The target is a DNA-binding MarR family transcriptional regulator from Alphaproteobacteria.

Target sequence: MASQQKTSRKAAAAAIRRPQARAANGRAHAGDAGDDIGLDALVGHAGYAVRRFQLWIFQDFIKTLATVDIRPTQYSVMTVIGANPGLSQMAVAKRLGIERARLVHLLDSLEERDFVSRIPSATDRRSHALHLTARGRSALAQFKRLAAEHERHVADKIGKDNRERLLQILACFT

Starting minibinder sequence: MEIISIPKYEFREMSNKRDFMAQMLGGGLAKLILEADKLFDGAMKASRDNEDGMVYISKEDLDKILDIMDVLEEELQ

Predicted starting complex, target first:
Amino acid sequence: MASQQKTSRKAAAAAIRRPQARAANGRAHAGDAGDDIGLDALVGHAGYAVRRFQLWIFQDFIKTLATVDIRPTQYSVMTVIGANPGLSQMAVAKRLGIERARLVHLLDSLEERDFVSRIPSATDRRSHALHLTARGRSALAQFKRLAAEHERHVADKIGKDNRERLLQILACFT
Amino acid sequence: MEIISIPKYEFREMSNKRDFMAQMLGGGLAKLILEADKLFDGAMKASRDNEDGMVYISKEDLDKILDIMDVLEEELQ
């Protein structure tokens, strides 16, 4: 009956909302009625374009994955463990560039949810080999479907052929 | 103690935004980000089995989260 919402959830929702930036695509140049502020030379700068793309793509990823109870860093860690069973915590932290205490906390959370198990290493008793559980593999499959949905949103935004071309171009930076 | 309710979808969006900002900072502010990780993950754990689709979090903890988010956003400007 009585809600625990003494302070309006509207105030909390407003705190996480931000002004929507107009996406600059197709008709982003002069002549677009809703876009009175010119960008001048920035239009031709690859770095500015990449920054605008990054903002859009991560916002879509953030919203798409919000339908499930796992965040992008957890997904990344589970993906690496699933592809490389038996890795140590140090190896995962190094591969993903995650600060060590953050990874320890994250792995504790994943283990509590029965997504990851830590098995003592046969060759180093102070080290643990990381594995996905059956529940973890099932959860990862669900997350991969959401990641594919995100990639479909990208293709809808820029065109399927353009998305494939973009991936080829970006592969130059491995 | 004042308790705030937030729809799970909206709370997850905020958590994902923090994850994104942490990635962009490349290891900077690690202790502050870890504090946020614990606050977000703790609230999600406590609310995981709620059937009403809501996260319940103390005003104190939510204020800490919002303060940390402001710091992260400022650092990225």

Every structure and effect described here comes from computer prediction, not measurement.

Is the I3L/D37L variant a stronger binder than the starting design? No, it's predicted to be much weaker. The binder's I3 has no lasting contact with the target, but D37, on helix 2, forms a salt bridge with the target's R102. Leucine is about the size of aspartate and has no charge, so it cannot keep that pairing. This may explain why the variant has no reliable bound structure, though I3L could contribute. The starting design remains the template, the design on which new mutations are made.

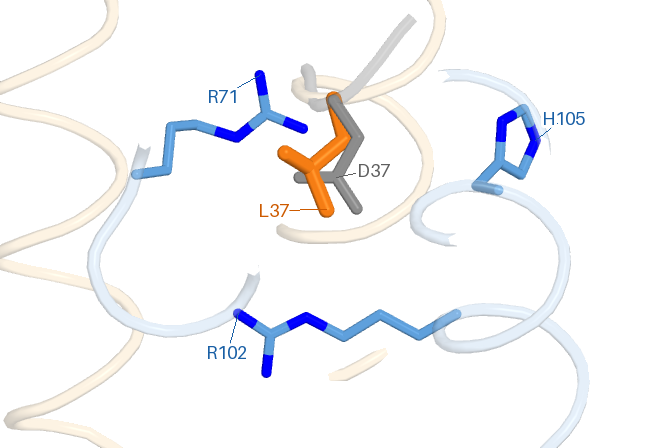
The binder's D37L is shown near target residues R71, R102 and H105, with the old side chain gray, the new one orange and the target's residues blue. Only one of the repeated predictions is pictured each time, with dashes for its possible hydrogen bonds; only those that persist from model to model count as bonds in the text.

What's the effect of N16M and D37Y on predicted binding? Negative, and strongly so. In the template, N16 on helix 1 hydrogen-bonds to the backbone of the target's I62 and rests against I62 and P72. Methionine cannot donate that hydrogen bond, and tyrosine at binder position 37 gives up the charge facing the target's R102. Either loss could matter, and the variant's placement is too uncertain to separate them.

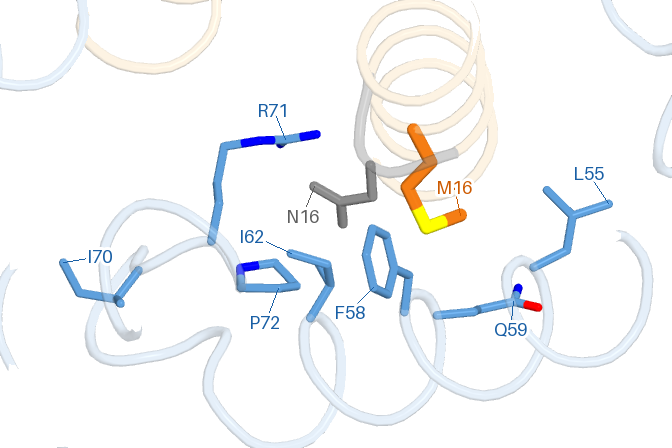
The binder's N16M is shown among target residues including F58, I62 and P72.

Does combining D19G, K45R and R48V sacrifice binding strength? Yes, a great deal of predicted strength is lost, and no convincing complex emerges. The binder's D19, on helix 1, forms salt bridges with the target's R71 and R102 and hydrogen-bonds to both the backbone and side chain of its T73. Glycine has no side chain to do this, and tends to loosen helices. On helix 2, K45R keeps the positive charge that pairs with the target's E112, while R48V removes the one that pairs with its D69. D19G is the likeliest cause, but it is one change of three.

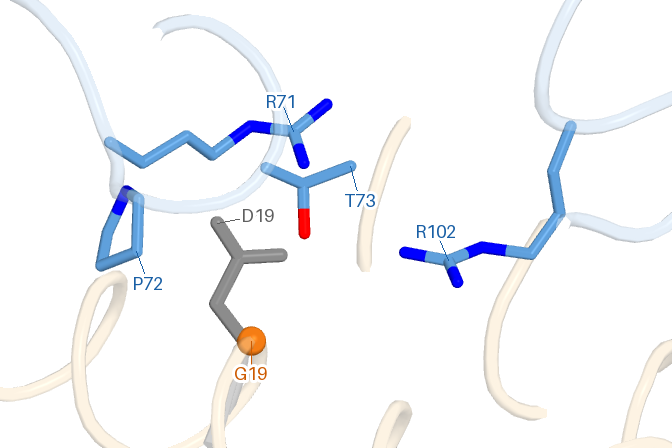
The binder's D19G is overlaid on the template's pose, beside target residues R71, P72, T73 and R102.

True or false: the E10D/M44K variant binds less tightly than the template. True, it's predicted to bind far less tightly. The binder's E10 lies against the target's I16, and its M44 only grazes the target's D69. Such modest contacts don't explain why the variant can no longer be placed with confidence.

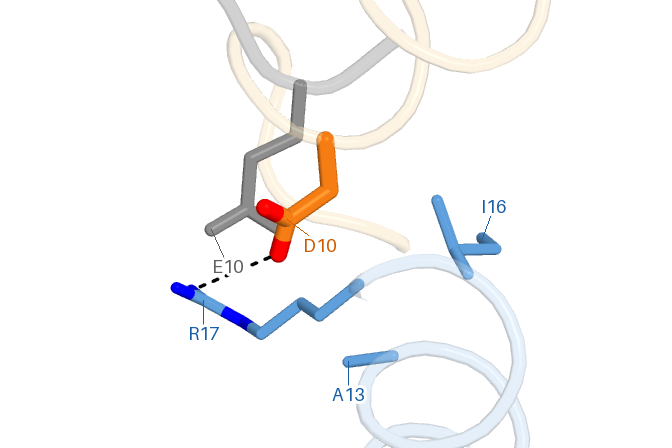
The binder's E10D is shown with target residues A13, I16 and R17.

Is the I4V/F20M variant a stronger binder? Yes, it's predicted to be stronger, and it becomes the template. On binder helix 1, F20 sat against the target's F58 and I62, whereas M20 reaches F61 and P72 as well. A flexible methionine may follow this hydrophobic surface better than a rigid ring does. The credit can't go to it alone, since V4, on the binder's strand, now brushes the target's I16. The whole binder also shifts, bringing its P7 and E10 against the target's A15 and its L66 against the target's R9.

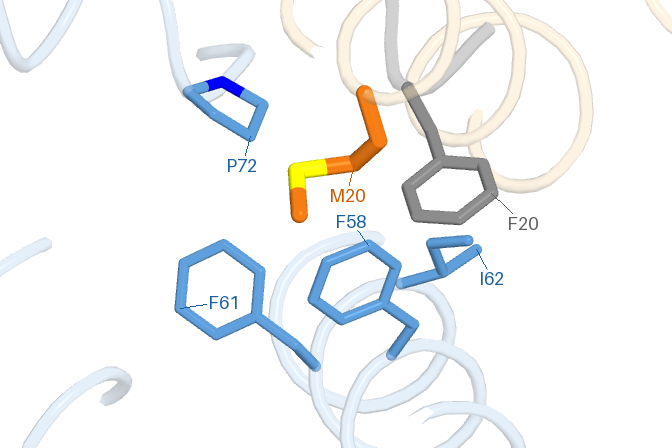
The binder's F20M is shown with target residues F58, F61, I62 and P72.

How do K17M, D19Y and M20L affect predicted binding? Negatively, by a wide margin, leaving no trustworthy bound structure. All three sit on binder helix 1. In the template, K17 touches the target's I62 and hydrogen-bonds to the backbone of its K6, a bond methionine's side chain cannot make. D19Y puts a bulky neutral ring where an acid paired with two target arginines, and M20L brings a branched side chain to the hydrophobic patch. The lost charge is a plausible cause, though not an isolated one.

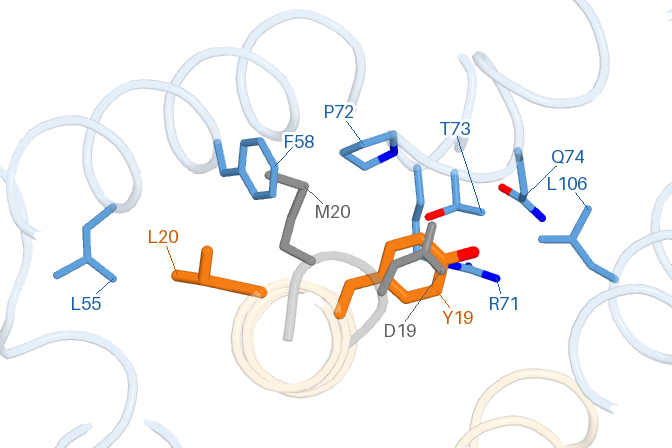
The binder's D19Y and M20L are shown with target residues including F58, R71, P72 and T73.

Do R18P and G28A sacrifice binding strength? Yes, computed strength falls sharply. The binder's G28 is in a loop with no steady target contact, while its R18 sits close to the target's R71 and R102, which are also positive. Removing that repulsion ought to help, but proline lacks the backbone NH a helix relies on. A distorted helix 1, or a loop that needs glycine's flexibility, could explain why no clear binding mode is found.

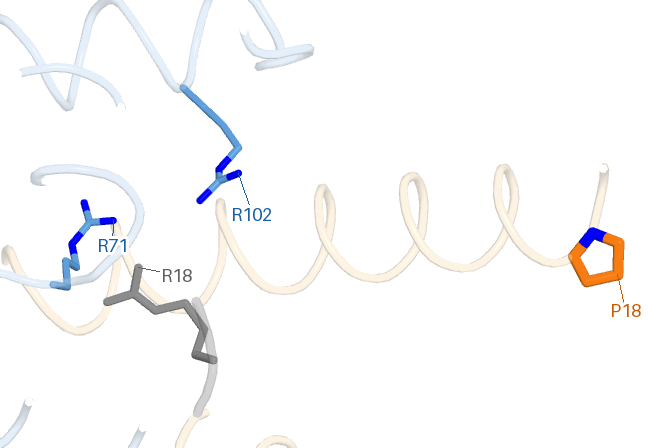
The binder's R18P is overlaid on the template's pose, near target residues R71 and R102.

True or false: the S5Y/R12N/L34D variant binds less tightly than the template. True, its modelled binding is far weaker. On binder helix 2, L34 lay against the target's A101, R102 and H105, and the shorter, charged aspartate holds none of them. On helix 1, N12 still hydrogen-bonds to the target's backbone but lacks R12's reach to the target's D69. The binder's Y5 loses serine's faint contact with the target's I16, and the binder moves. Lost packing along both helices probably contributes.

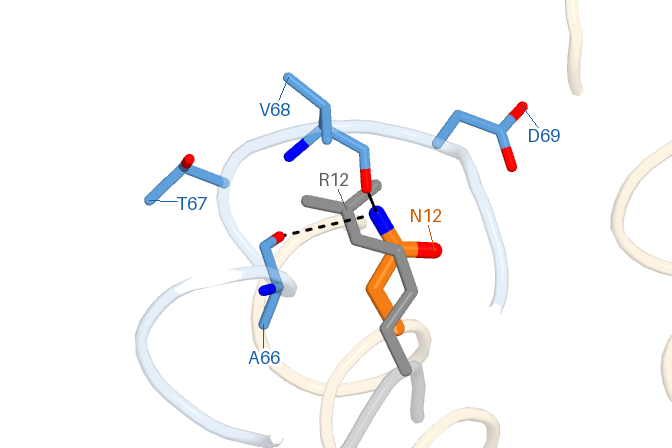
The binder's R12N is shown with target residues A66, T67, V68 and D69.

Is the P7A/L66F variant a stronger binder? No, it's expected to be weaker. Alanine gives up the contact that the binder's P7 made with the target's A15. On helix 3, L66 touched the target's R9 and A12, whereas the larger phenylalanine meets I16. The binder shifts, and its D70 and E73 lose their polar links to the target's R9 and S8. The new contact apparently doesn't repay those losses.

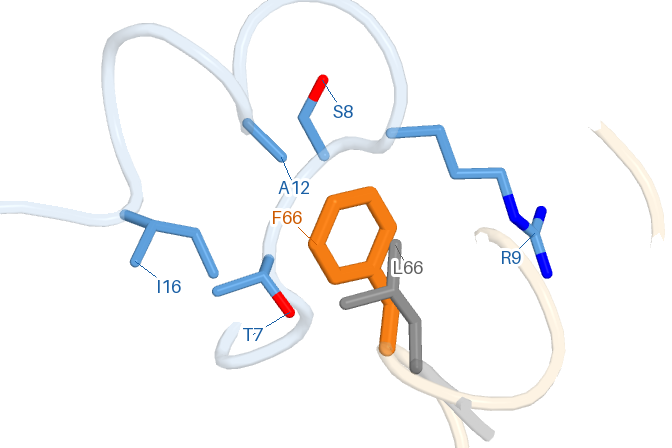
The binder's L66F is shown with target residues including R9, A12 and I16.

What's the predicted effect of S5D, I6L and E13Y? Neutral, so the template stays as it is. Binder positions 5 and 6 let go of the target's I16, while Y13 keeps glutamate's contacts with the target's I62 and K63 but not A66. As the binder repositions, it loses contacts with the target's R9 and A15. However, its Q23 gains a hydrogen bond to the target's T73, and its D37 a salt bridge to the target's R71. The gains and losses may roughly cancel.

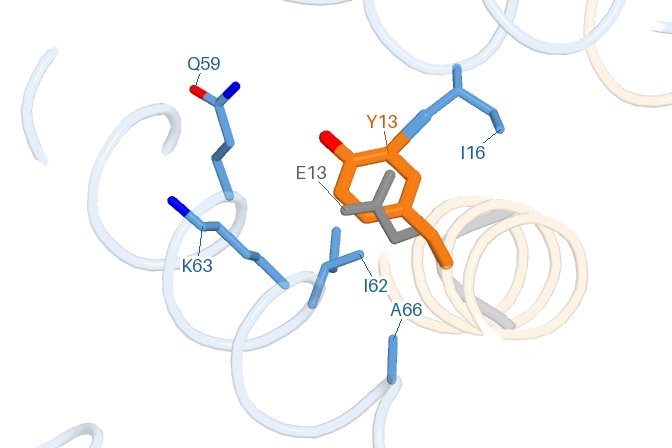
The binder's E13Y is shown with target residues including I62, K63 and A66.

Does pairing M20L with I33W sacrifice binding strength? Yes, the predicted loss is large, and the bound arrangement becomes uncertain. Leucine may fit the target's F58, F61 and I62 less well than unbranched methionine, and tryptophan may be too big where the binder's I33 rests on the target's R102. M20L has now appeared in two poor variants, but each has other mutations that could be responsible.

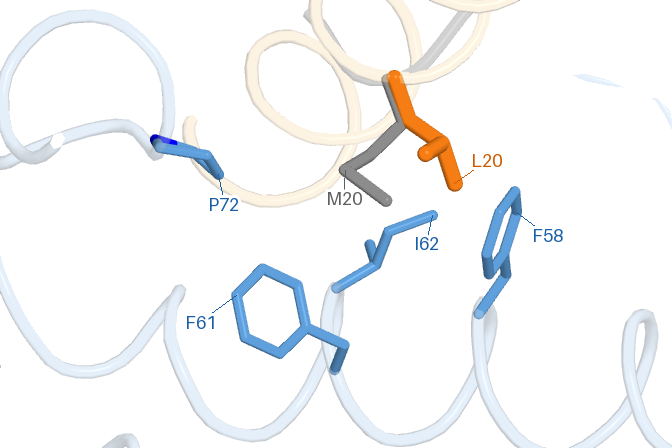
The binder's M20L is overlaid on the template's pose, with target residues F58, F61, I62 and P72.

True or false: the Y9D/L66S variant binds less tightly than the template. True, the prediction is for looser binding. On binder helix 1, Y9 spreads across the target's K63, A66 and T67 and hydrogen-bonds to the K63 backbone. Aspartate only skims A66. Serine at binder position 66 likewise loses leucine's contacts with the target's R9 and A12, and the binder shifts. Both mutations swap a large side chain for a small polar one, which probably leaves less surface buried.

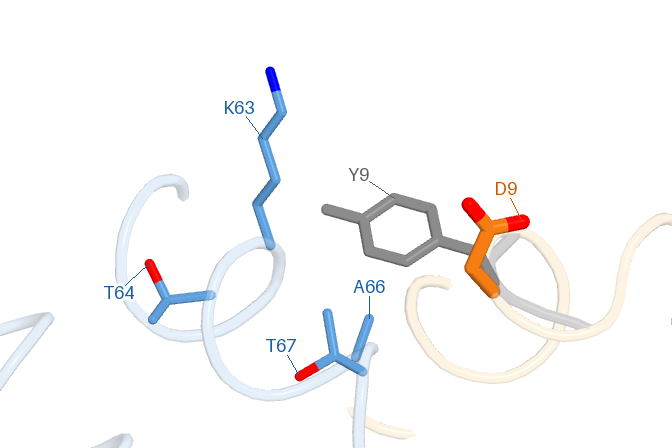
The binder's Y9D is shown with target residues K63, T64, A66 and T67.

Is the E10D/G28R/A30P variant a stronger binder? Yes, it's computed to be stronger, and all three mutations join the template. Their own contacts don't explain why: binder position 10 still touches the target's A15, position 30 still touches its E99, and position 28 still has no steady partner. Elsewhere, the binder's D37 gains a salt bridge to the target's R71 and settles against R102, which the binder's L34 leaves. Proline is often comfortable near the start of a helix, so P30 may help set the position of helix 2. Evidently E10D is tolerable here, despite the earlier result alongside M44K.

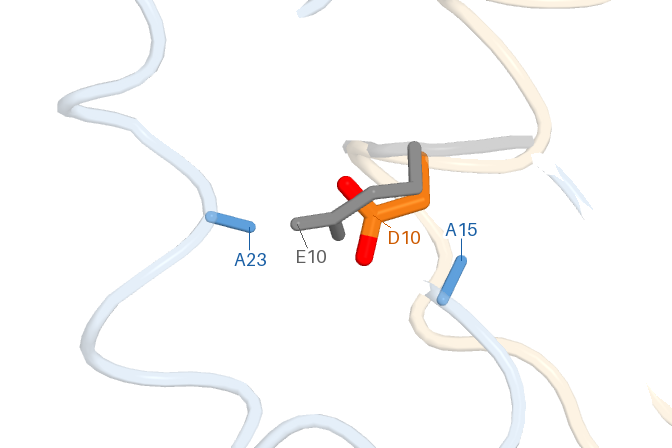
The binder's E10D is shown with target residues A15 and A23.

What's the effect of E13V and R18Y on modelled binding? Positive, and this variant becomes the template. The binder's R18 held a positive charge beside the target's R71 and R102, whereas neutral tyrosine just brushes R102. The binder's V13 keeps glutamate's contacts with the target's I62 and K63 and adds A66. The pose adjusts, bringing the binder's D37 against the target's H105 and shedding some contacts near the target's N-terminus. Less repulsion and better nonpolar packing are both reasonable explanations.

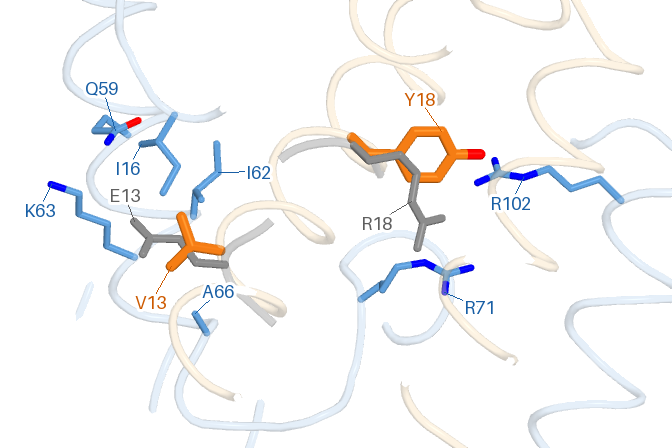
The binder's E13V and R18Y are shown with target residues including I62, K63, A66, R71 and R102.

Do S5K and D19H sacrifice binding strength? Yes, predicted strength drops steeply. Binder position 5 has no steady target contact before or after, which points toward D19H. Histidine still hydrogen-bonds to the target's R71 and T73, but it is mostly uncharged, and the salt bridges to R71 and R102 disappear along with the bond to the T73 backbone. The binder's Q23 and D37 lose contacts too, suggesting that D19 supports a wider polar network.

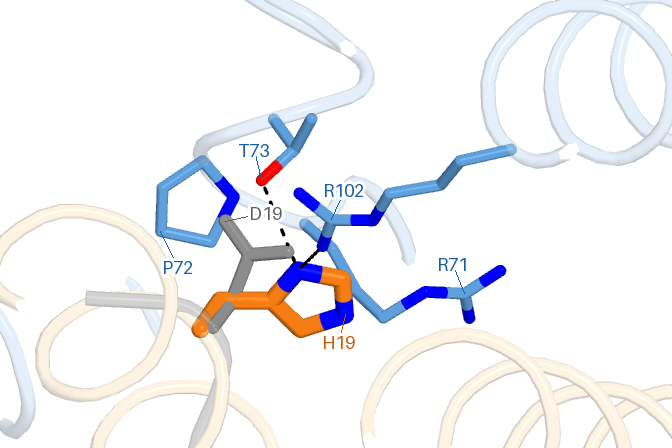
The binder's D19H is shown with target residues R71, P72, T73 and R102.

True or false: the V4H/D19E/P30H variant binds less tightly than the template. True, it's predicted to bind less tightly. The binder's H4 stays clear of the target, and its H30 touches the target's E99 as proline did. E19 preserves aspartate's salt bridges and hydrogen bonds, which may be why this loss is milder than in the other variants at this position. Still, it no longer packs against the target's T73, and the binder's Q23 and D37 lose their links to the target's T73 and H105, respectively. Glutamate's extra length or the missing proline could be responsible.

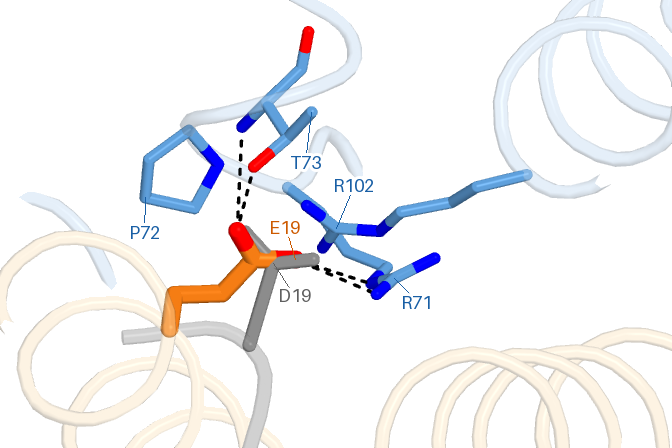
The binder's D19E is shown with target residues R71, P72, T73 and R102.

Is the D37Y/D41L variant a stronger binder? No, it's predicted to be far weaker, with no dependable bound structure. On the template's helix 2, D37 pairs with the target's R71 and R102, while D41 pairs with R71 and hydrogen-bonds to the target's H105. Neither replacement is charged, so the likely problem is that this helix no longer complements the two arginines.

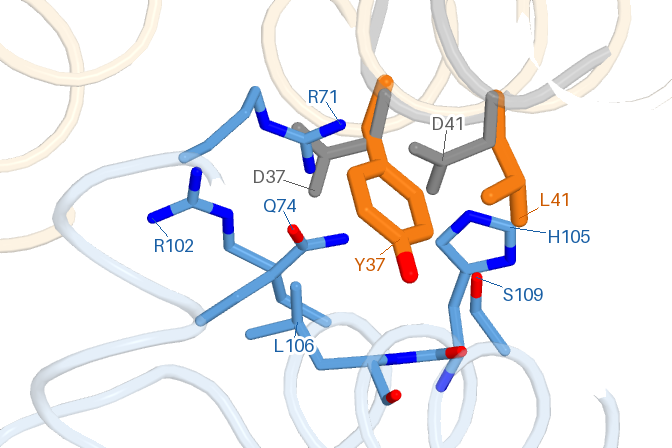
The binder's D37Y and D41L are overlaid on the template's pose, with target residues including R71, R102 and H105.

The best design overall carries I4V, E10D, E13V, R18Y, F20M, G28R and A30P. It is predicted to bind far better than the starting design, and its interface is modelled with confidence.

Final sequence: MEIVSIPKYDFRVMSNKYDMMAQMLGGRLPKLILEADKLFDGAMKASRDNEDGMVYISKEDLDKILDIMDVLEEELQ

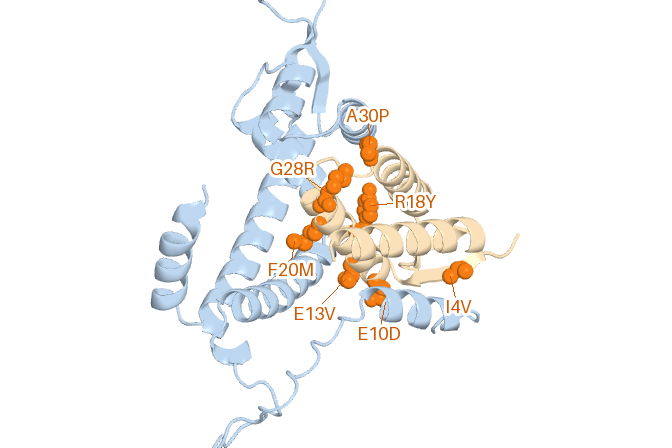
The final complex is shown with the target pale blue, the binder pale orange and the side chains that differ from the start as orange spheres.

Above all, the predictions favor a cluster of binder acids facing the target's R71 and R102: aspartates at 19, 37 and 41, with D19 also hydrogen-bonding to the target's T73. Every variant that removes one of these charges fares far worse, although each carries other mutations too. Next door, at binder position 18, neutral tyrosine appears preferable to arginine.

The predictions also favor close packing around that cluster. On helix 1, that means a flexible methionine at 20 for the target's F58, F61 and I62, a compact valine at 13, and a broad tyrosine at 9, with Y9, R12 and N16 hydrogen-bonding to the target's backbone. On helix 2, it means proline at 30 and medium-sized hydrophobic side chains at 33 and 34, while K45 and R48 pair with the target's E112 and D69. The changes to avoid in the binder are neutralizing the acids, putting proline inside helix 1, and trading packing residues such as Y9 or L34 for short, charged ones.